Mutating an antibody Fv against a SiaC family protein

The target was a SiaC family regulatory phosphoprotein domain-containing protein from Campylobacterales: MNLFHMEQTKFTPEVFLDPEKMEMKFIGKSYPENAFEFYMPILDWIHEFFQKKNHETIKVNFEIVYFNSSSSKVFFDIFDLFEEAQADGSHIVINWIYDSDNDTAEEAGEDFRDDFENLTINLIGK

The starting Fv, with its heavy chain (HC) and light chain (LC) each numbered sequentially, was: VH: QVQLVQSGAEMKKPGASVKVSCKASGYTFTSRSIHWVRQAPGQGLEWMGWIRPRNGKTNYAQKFQDWVTMTRDTSINTAYMELRLRSDDTAVYYCARKRKRVKLRAGADWGQGTLVTVSS VL: DIQMTQSPSFLSASVGDRVTITCRASQGDGFFSAWYQQKPGKAPKLLIYANDELYRGVPSRFGGSGSGTEFTLTISSLQPEDFATYYCQQYNFKYSTFGPGTKVEIK

In silico complex, binder last:
Amino acid sequence: MNLFHMEQTKFTPEVFLDPEKMEMKFIGKSYPENAFEFYMPILDWIHEFFQKKNHETIKVNFEIVYFNSSSSKVFFDIFDLFEEAQADGSHIVINWIYDSDNDTAEEAGEDFRDDFENLTINLIGK
Amino acid sequence: QVQLVQSGAEMKKPGASVKVSCKASGYTFTSRSIHWVRQAPGQGLEWMGWIRPRNGKTNYAQKFQDWVTMTRDTSINTAYMELRLRSDDTAVYYCARKRKRVKLRAGADWGQGTLVTVSS
Amino acid sequence: DIQMTQSPSFLSASVGDRVTITCRASQGDGFFSAWYQQKPGKAPKLLIYANDELYRGVPSRFGGSGSGTEFTLTISSLQPEDFATYYCQQYNFKYSTFGPGTKVEIK
């Protein structure tokens, strides 16, 4: 699999998916006009990545400053893929990184951790 | 099967407090927030706030901020809503939670409701 | 604080009619919508969540649509058991607000 990289825009995050380093990064704002269209290639990449078993820990960083409800729906879909992969033997650590002044992002992180009790989701206020 | 079973009806005077219980079963109590919603007779639904049972954190609607206290006891899987009553607080009080594995914070499972009547 | 309106406040309809109920909110950015059915003396039942997702066990004649500040509930062919009061809700990870309700009656 090849490294996947999308540059940050005013309305969409930087996405960095590194199959060699076992790292996934989402940084910036997520306010796409069509969240399914933006995230479809990302979901496809993640799904393909987990088709092969890997014993190394996969590190996932979400540092999303602001996001809309359609992006939130996609985040649930991404976490569903992670939960399926972990049930199938993958080891995944997720860092939900938020601005300490952003109450909505903090509560979203709490809700993801509650909903996905089998995932390791670290809440990191900065 | 998820169940939220609430305490029975109460009759109170203005200035008294009421503490309504909501006992949860059929799921891991600490894994879901409990929301409280009331409905005055013949009126619509009014969201009061939520409690996160894992850590006891609460968030109240602004209208209720100084009047309501939400608590829980994780040893008996029970959430509580305590309200300092005024004459216009007659309502049915509901507890509700969301279901797991669904992209929602909407109330999927509701208690049966507790009628609190405030009469002078 | 989100202000919500819901239209109509009530409607009369016949079995088989198509029914549309609309909610408008003072802001919609970052919020989901949901729809509930309530019959007298009963707790509300969730119909639609996350804007357009049908809750499990809800008949397919119910549908949700819309985005931003305006969203709708549609009942494609009204059935006798659908005469009830319908509430919209707007919510995010922290806050929630209900619409004032729409009563659907037999005519």
């Amino acid at each position: 699999m090849n490294l996947f990289h999308m540059e940050q825009t005013k309305f969409t995050p930087e996405v960095f998916l590194d199959p060699e380093k076992m790292e996934m990064k989402f940084i910036g704002k997520s306010y796409p006009e069509n969240a399914f269209e933006f995230y479809m290639p990302i979901l496809d990449w993640i799904h393909e990545f987990f088709q092969k078993k890997n014993h190394e820990t996969i590190k996932v960083n979400f540092e999303i400053v602001y996001f809309n409800s359609s992006s939130s729906k996609v985040f649930f879909d991404i976490f569903d893929l992670f939960e399926e992969a972990q049930a199938d033997g993958s080891h995944i650590v997720i860092n939900w990184i938020y601005d300490s002044d952003n109450d909505t992002a903090e509560e979203a992180g709490e809700d993801f951790r509650d909903d996905f009790e089998n995932l390791t989701i670290n809440l990191i206020g900065k | 099967q998820v169940q939220l079973v609430q305490s029975g009806a109460e009759m109170k005077k203005p200035g008294a407090s009421v503490k309504v219980s909501c006992k949860a079963s059929g799921y891991t109590f600490t894994s879901r927030s409990i929301h409280w919603v009331r409905q005055a007779p013949g009126q619509g639904l009014e969201w009061m706030g939520w409690i996160r049972p894992r850590n006891g954190k609460t968030n109240y609607a602004q209208k209720f901020q100084d009047w309501v206290t939400m608590t829980r006891d994780t040893s008996i899987n029970t959430a509580y809503m305590e309200l300092r009553l005024r004459s216009d607080d007659t309502a049915v009080y509901y507890c509700a939670r969301k279901r797991k594995r669904v992209k929602l914070r909407a109330g999927a499972d509701w208690g049966q409701g507790t009628l609190v009547t405030v009469s002078s | 604080d989100i202000q919500m309106t819901q239209s109509p406040s009530f409607l009369s309809a016949s079995v088989g009619d198509r029914v549309t109920i609309t909610c408008r909110a003072s802001q919609g950015d970052g919020f989901f919508s949901a729809w509930y059915q309530q019959k007298p003396g009963k707790a509300p039942k969730l119909l639609i969540y996350a804007n357009d997702e049908l809750y499990r066990g809800v008949p397919s004649r119910f549908g949700g649509s819309g985005s931003g500040t305006e969203f709708t509930l549609t009942i494609s062919s009204l059935q006798p058991e659908d005469f009830a009061t319908y509430y919209c809700q707007q919510y995010n990870f922290k806050y929630s607000t209900f619409g004032p309700g729409t009563k659907v009656e037999i005519k």

All structures and outcomes here came from computation, not from experiment.

Trial 1 changed D to Q at LC position 29 and F to Y at LC position 32, both in CDR-L1. The binder's predicted interaction with the target was far weaker than that of the incumbent, here the starting design. LC D29 had hydrogen-bonded to target Y31, and LC F32 had rested against target S69 and K73. The variant could not be placed reliably, leaving the cause unclear.

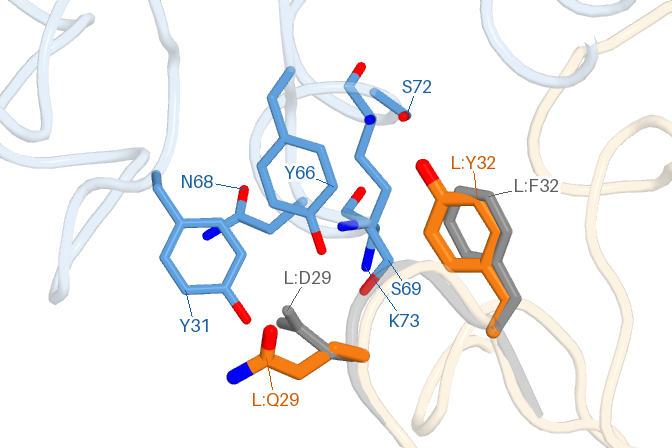
LC D29Q and F32Y overlaid on the earlier pose near target Y31, S69 and K73, with old side chains gray, new ones orange and target residues blue. Here and below, any dashes link polar atoms that lie close in one sampled model; the text counts only contacts that most of the models share.

Trial 2 changed T to Y at HC position 30 and S to N at HC position 31, in CDR-H1. This variant was predicted to be a far weaker binder than the incumbent. Both original residues had grazed target D114, and HC S31 also target E117. No dependable pose emerged, and such faint contacts did not explain the loss.

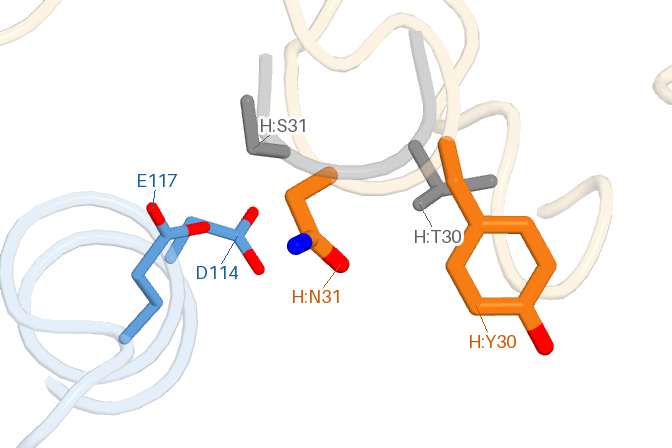
HC T30Y and S31N overlaid on the earlier pose near target D114 and E117.

Trial 3 changed K to P at HC position 103 (CDR-H3), G to D at LC position 30 (CDR-L1) and E to D at LC position 53 (CDR-L2). The binder was probably stronger than the incumbent, by prediction, and replaced it. HC P103 gave up the lysine's salt bridge to target D77 and its contact with target K73, but still lay against target F76. Proline may have stiffened the loop while offering a nonpolar surface to that ring. LC D30 made only light contacts, and LC D53 preserved the salt bridge to target K73. No single mutation could be credited.

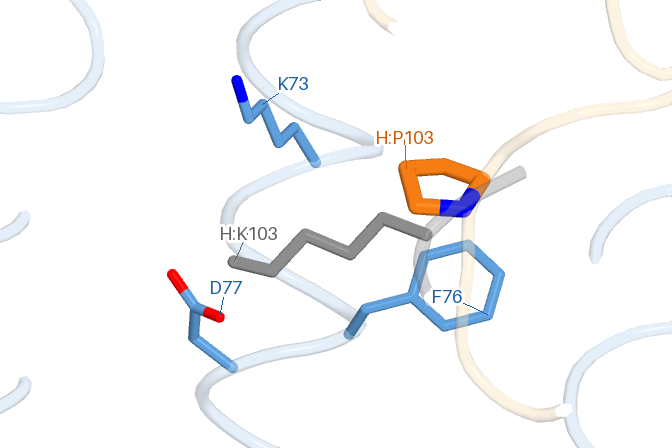
HC K103P beside target K73, F76 and D77.

Trial 4 changed K to A at HC position 100 and R to I at HC position 105, both in CDR-H3, and D to N at LC position 29. The variant was predicted to perform worse than the incumbent. HC K100 had paired with target E117, and HC R105 with target D111. None of the new residues held a contact, and the pose shifted. Nonpolar side chains probably could not replace positive charges facing these acids.

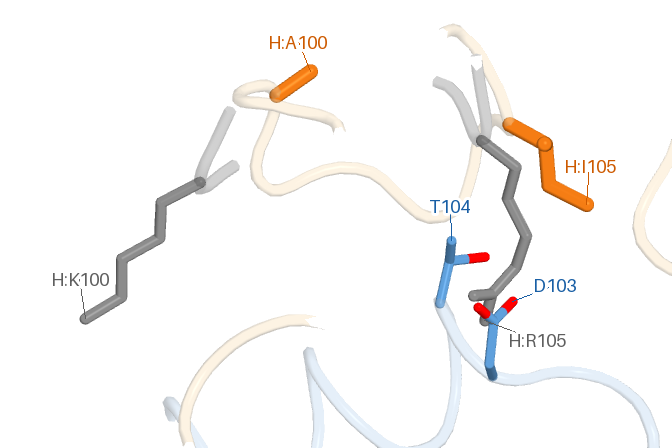
HC K100A and R105I near target D103 and T104, with the old binder overlaid on the new pose.

Trial 5 changed R to D at HC position 52 (CDR-H2) and R to T at HC position 105. Binding was expected to be greatly diminished. HC R52 had formed salt bridges with target E107, D111 and D114 along a helix. The binder adopted a different pose, with HC D52 near the like charge of target E106 and HC T105 out of contact. Attraction had probably given way to repulsion.

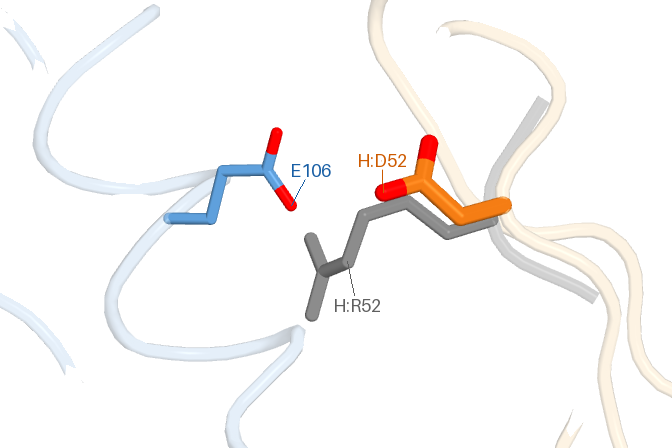
HC R52D near target E106, with the old binder overlaid on the new pose.

Trial 6 grafted on R to Y at HC position 54 (CDR-H2) and D to N at LC position 53. The predicted grip on the target loosened greatly. HC Y54 lost the arginine's salt bridge to target D114, while LC N53 merely brushed target K73. Asparagine resembles aspartate in shape, so the missing charge probably mattered.

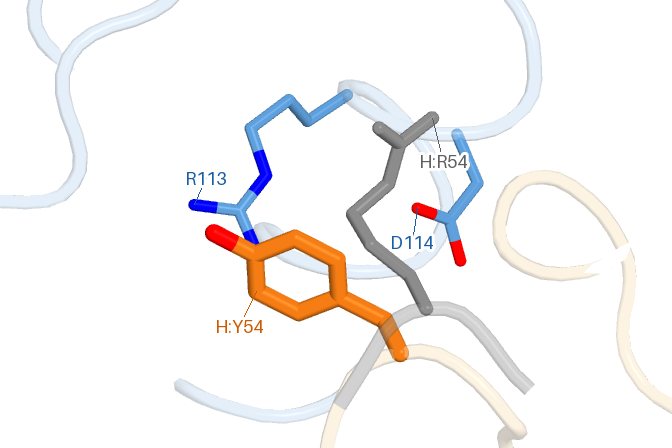
HC R54Y beside target R113 and D114.

Trial 7 changed R to Y at HC position 105 and D to T at LC position 53. The modelled interaction was far weaker than the incumbent's. LC T53 reached target K73 with a hydrogen bond instead of a salt bridge. The pose shifted, and both HC Y105 and HC R52 lacked the former link to target D111. As with isoleucine and threonine, an uncharged residue at HC 105 found no steady partner.

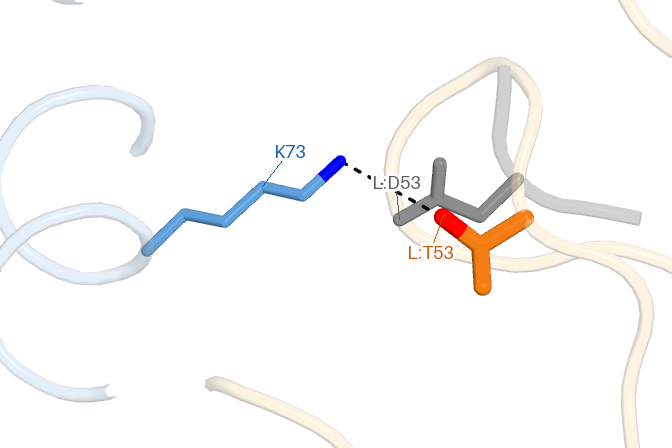
LC D53T beside target K73.

Trial 8 changed R to V at HC position 101 (CDR-H3), F to Y at LC position 32 and A to R at LC position 50 (CDR-L2). This variant was a far weaker predicted binder than the incumbent. HC R101 had paired with target E83 and lain against target F116, while LC F32 and A50 had both touched target K73. The new pose was uncertain, but valine could not form a salt bridge, and an arginine beside target K73 might have been repelled.

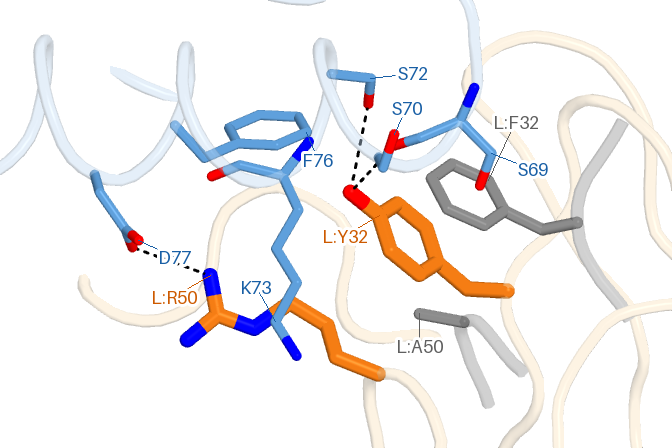
LC F32Y and A50R near target S69, K73 and F76.

Trial 9 changed R to E at HC position 54, F to G at LC position 31 (CDR-L1) and K to A at LC position 94 (CDR-L3). The prediction was that the binder was probably far weaker than the incumbent. HC E54 traded target D114 for a salt bridge with target R113, but came near the like charge of target E110. LC G31 lost a backbone hydrogen bond to target S69, and LC A94 lost the salt bridge to target D103. The new pairings apparently did not repay these costs.

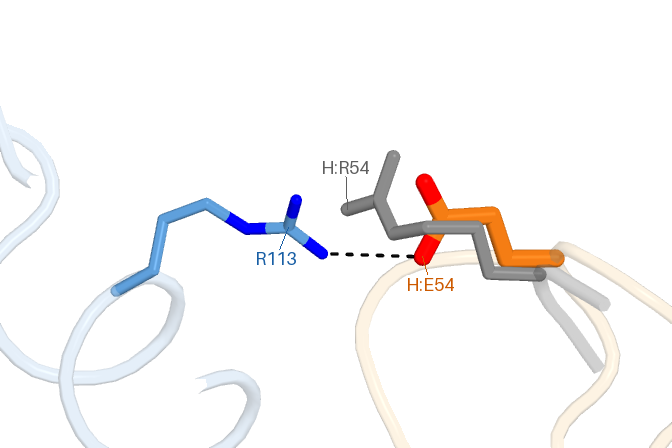
HC R54E near target R113, with the old binder overlaid on the new pose.

Trial 10 changed V to I at HC position 102 and L to G at HC position 104, both in CDR-H3. The variant was predicted to perform better than the incumbent and took its place. HC I102 lost the valine's faint contact with target D115, and HC G104 grazed target D111 where leucine had held no contact. Elsewhere, LC D29 gained a backbone hydrogen bond with target S69. These contacts explained little, though glycine may have let the loop settle differently.

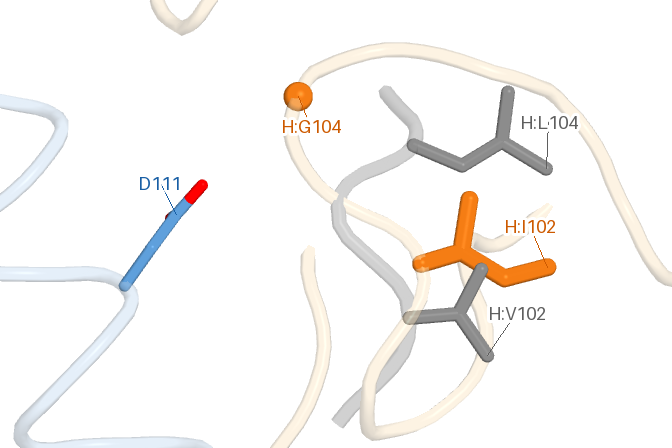
HC V102I and L104G near target D111, with the old binder overlaid on the new pose.

Trial 11 changed R to N at HC position 54, F to N at LC position 32 and A to Q at LC position 50. Much poorer binding was expected, and no trustworthy pose was found. The mutations removed the charge facing target D114 and replaced nonpolar groups against target K73 with amides, any of which could have contributed.

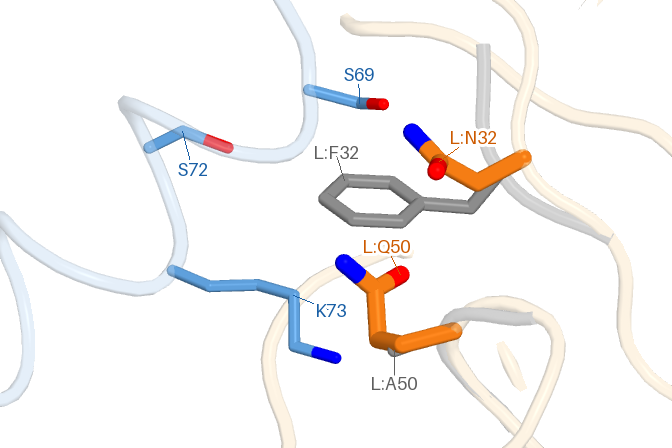
LC F32N and A50Q overlaid on the earlier pose near target S69, S72 and K73.

Trial 12 introduced W to R at HC position 50 (CDR-H2), K to H at HC position 100 and D to Y at LC position 30. The computed grip became far looser. HC W50 had lain against target E107, HC K100 against target D115, and LC D30 lightly against target F67, S69 and T104. With the pose unresolved, the cause was uncertain, but adding a positive charge near acids was evidently no guarantee of a gain.

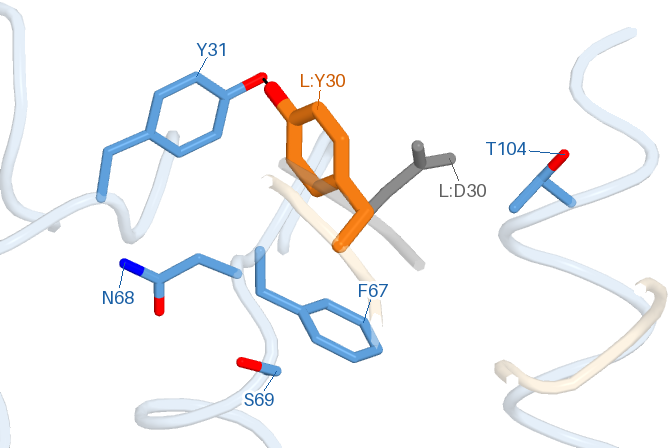
LC D30Y near target F67, S69 and T104.

Trial 13 changed R to S at HC position 32 (CDR-H1) and R to K at HC position 99 (CDR-H3). The predicted interaction was stronger than the incumbent's, and both mutations were carried forward. HC R32 had by then only skimmed target D114, HC R99 had held no contact, and neither replacement engaged the target. However, HC K100 gained a salt bridge to target D115, HC R101 settled against that same residue, and HC P103 reached target S72, while LC D29 and A50 lost backbone hydrogen bonds. The benefit seemed indirect, perhaps through a better-seated CDR-H3.

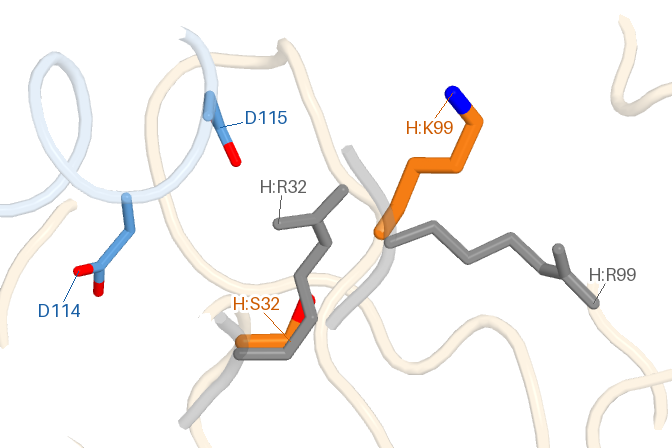
HC R32S and R99K near target D114 and D115.

Trial 14 changed S to D at HC position 31, D to V at LC position 29 and F to H at LC position 93 (CDR-L3). The variant was modelled as a far weaker binder than the incumbent, without a reliable pose. LC F93 had nestled among target S72, F76, T104, E107, A108 and D111, where the smaller, more polar histidine may have fitted poorly. HC D31 also put an acid where serine had bordered target D114, D115 and E117.

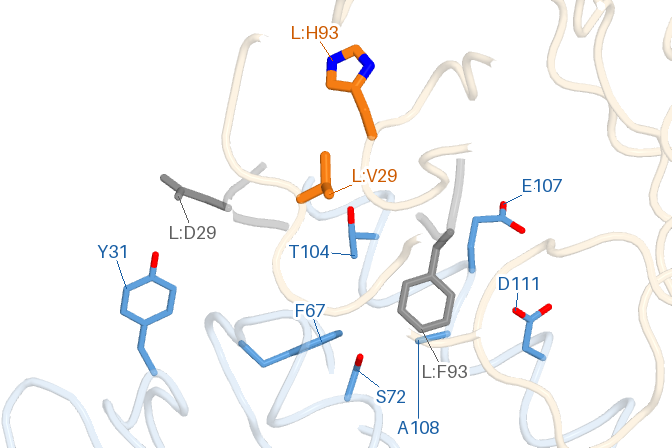
LC F93H and D29V overlaid on the earlier pose near target Y31, S72, T104 and A108.

Trial 15 changed R to F at HC position 52, D to L at LC position 52 (CDR-L2) and F to P at LC position 93. The binder was probably far weaker than the incumbent, according to the prediction. HC F52 only skirted the acidic helix that arginine had held, and LC L52 lost the salt bridge to target K73. LC P93 just touched target S69 and E107, apparently too small to fill the ring's place.

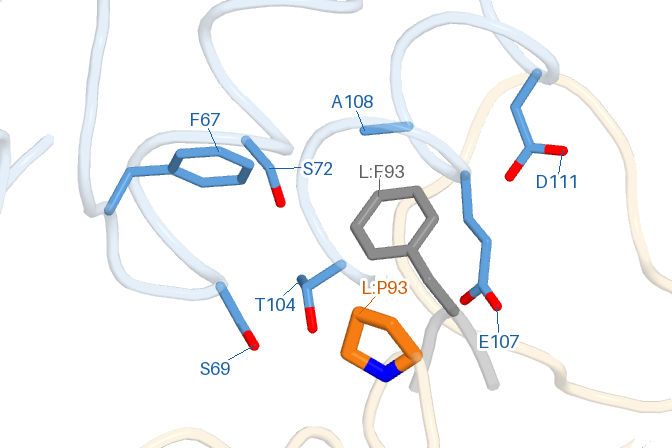
LC F93P near target S69, S72, E107 and A108.

Trial 16 changed R to N at HC position 52, P to F at HC position 103 and D to W at LC position 52. Predicted performance was far worse than the incumbent's, and the pose was undetermined. Charges facing the acidic helix and target K73 were both removed. Phenylalanine may also have crowded the space that HC P103 had occupied against target S72, K73 and F76.

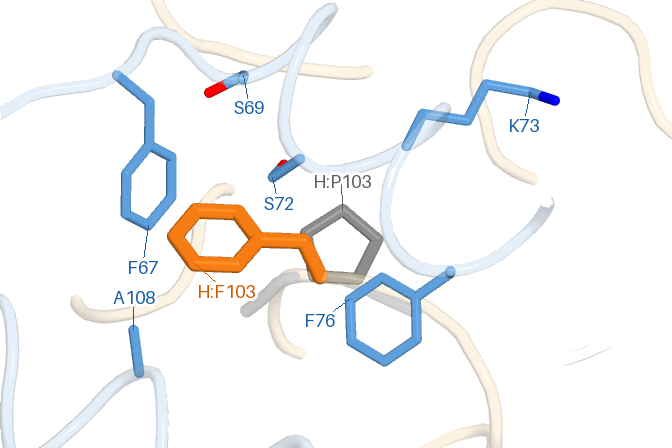
HC P103F near target S72, K73 and F76.

Trial 17 changed I to V at HC position 102 and P to K at HC position 103, restoring the starting residues. Binding was expected to be diminished. HC V102 lost the isoleucine's light contacts, and HC K103 touched target K73 and F76 but not S72, without recovering its salt bridge to target D77. HC K100 and R101 also lost contacts with target D115. This supported the isoleucine and proline as a pair, without separating their effects.

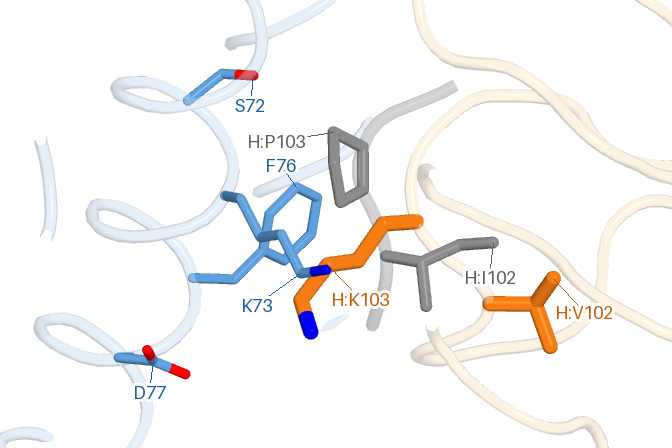
HC I102V and P103K near target S72, K73, F76 and D77.

The best design came from trial 13. It carried HC R32S, R99K, V102I, K103P and L104G with LC G30D and E53D, and was predicted to bind far better than the start, through a confidently modelled interface.

Its sequence was: VH: QVQLVQSGAEMKKPGASVKVSCKASGYTFTSSSIHWVRQAPGQGLEWMGWIRPRNGKTNYAQKFQDWVTMTRDTSINTAYMELRLRSDDTAVYYCARKKKRIPGRAGADWGQGTLVTVSS VL: DIQMTQSPSFLSASVGDRVTITCRASQGDDFFSAWYQQKPGKAPKLLIYANDDLYRGVPSRFGGSGSGTEFTLTISSLQPEDFATYYCQQYNFKYSTFGPGTKVEIK

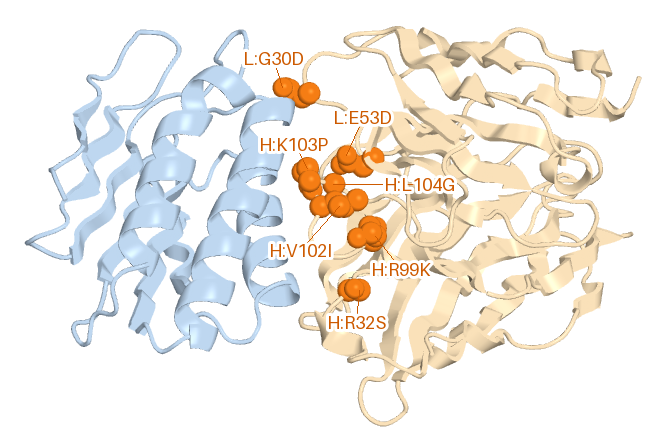
The final complex, with the target pale blue, the binder pale orange and side chains differing from the start as orange spheres.

Overall, the predictions favored positive side chains facing the target's acidic helices. HC R52, R54, K57 and R105 covered target E107, D111 and D114, while HC K98 and K100 met target D115. HC R101 reached target D80 and E83, and LC K94 paired with target D103. Target K73 called for the opposite charge, supplied by LC D52 and D53.

For packing, the predictions favored an aromatic ring at LC 93 between the helices bearing target F76 and A108, and a compact proline at HC 103 against target F76. HC W50 on target E107 and LC F32 on target S69 were also retained.

Since mutations always came in groups, these preferences remained inferences. The predictions argued against neutralizing or reversing the paired charges, shrinking LC F93, or putting polar or larger residues at LC 32 and 50. They favored keeping those central contacts while adjusting CDR-H3 and the residues at the interface's edge.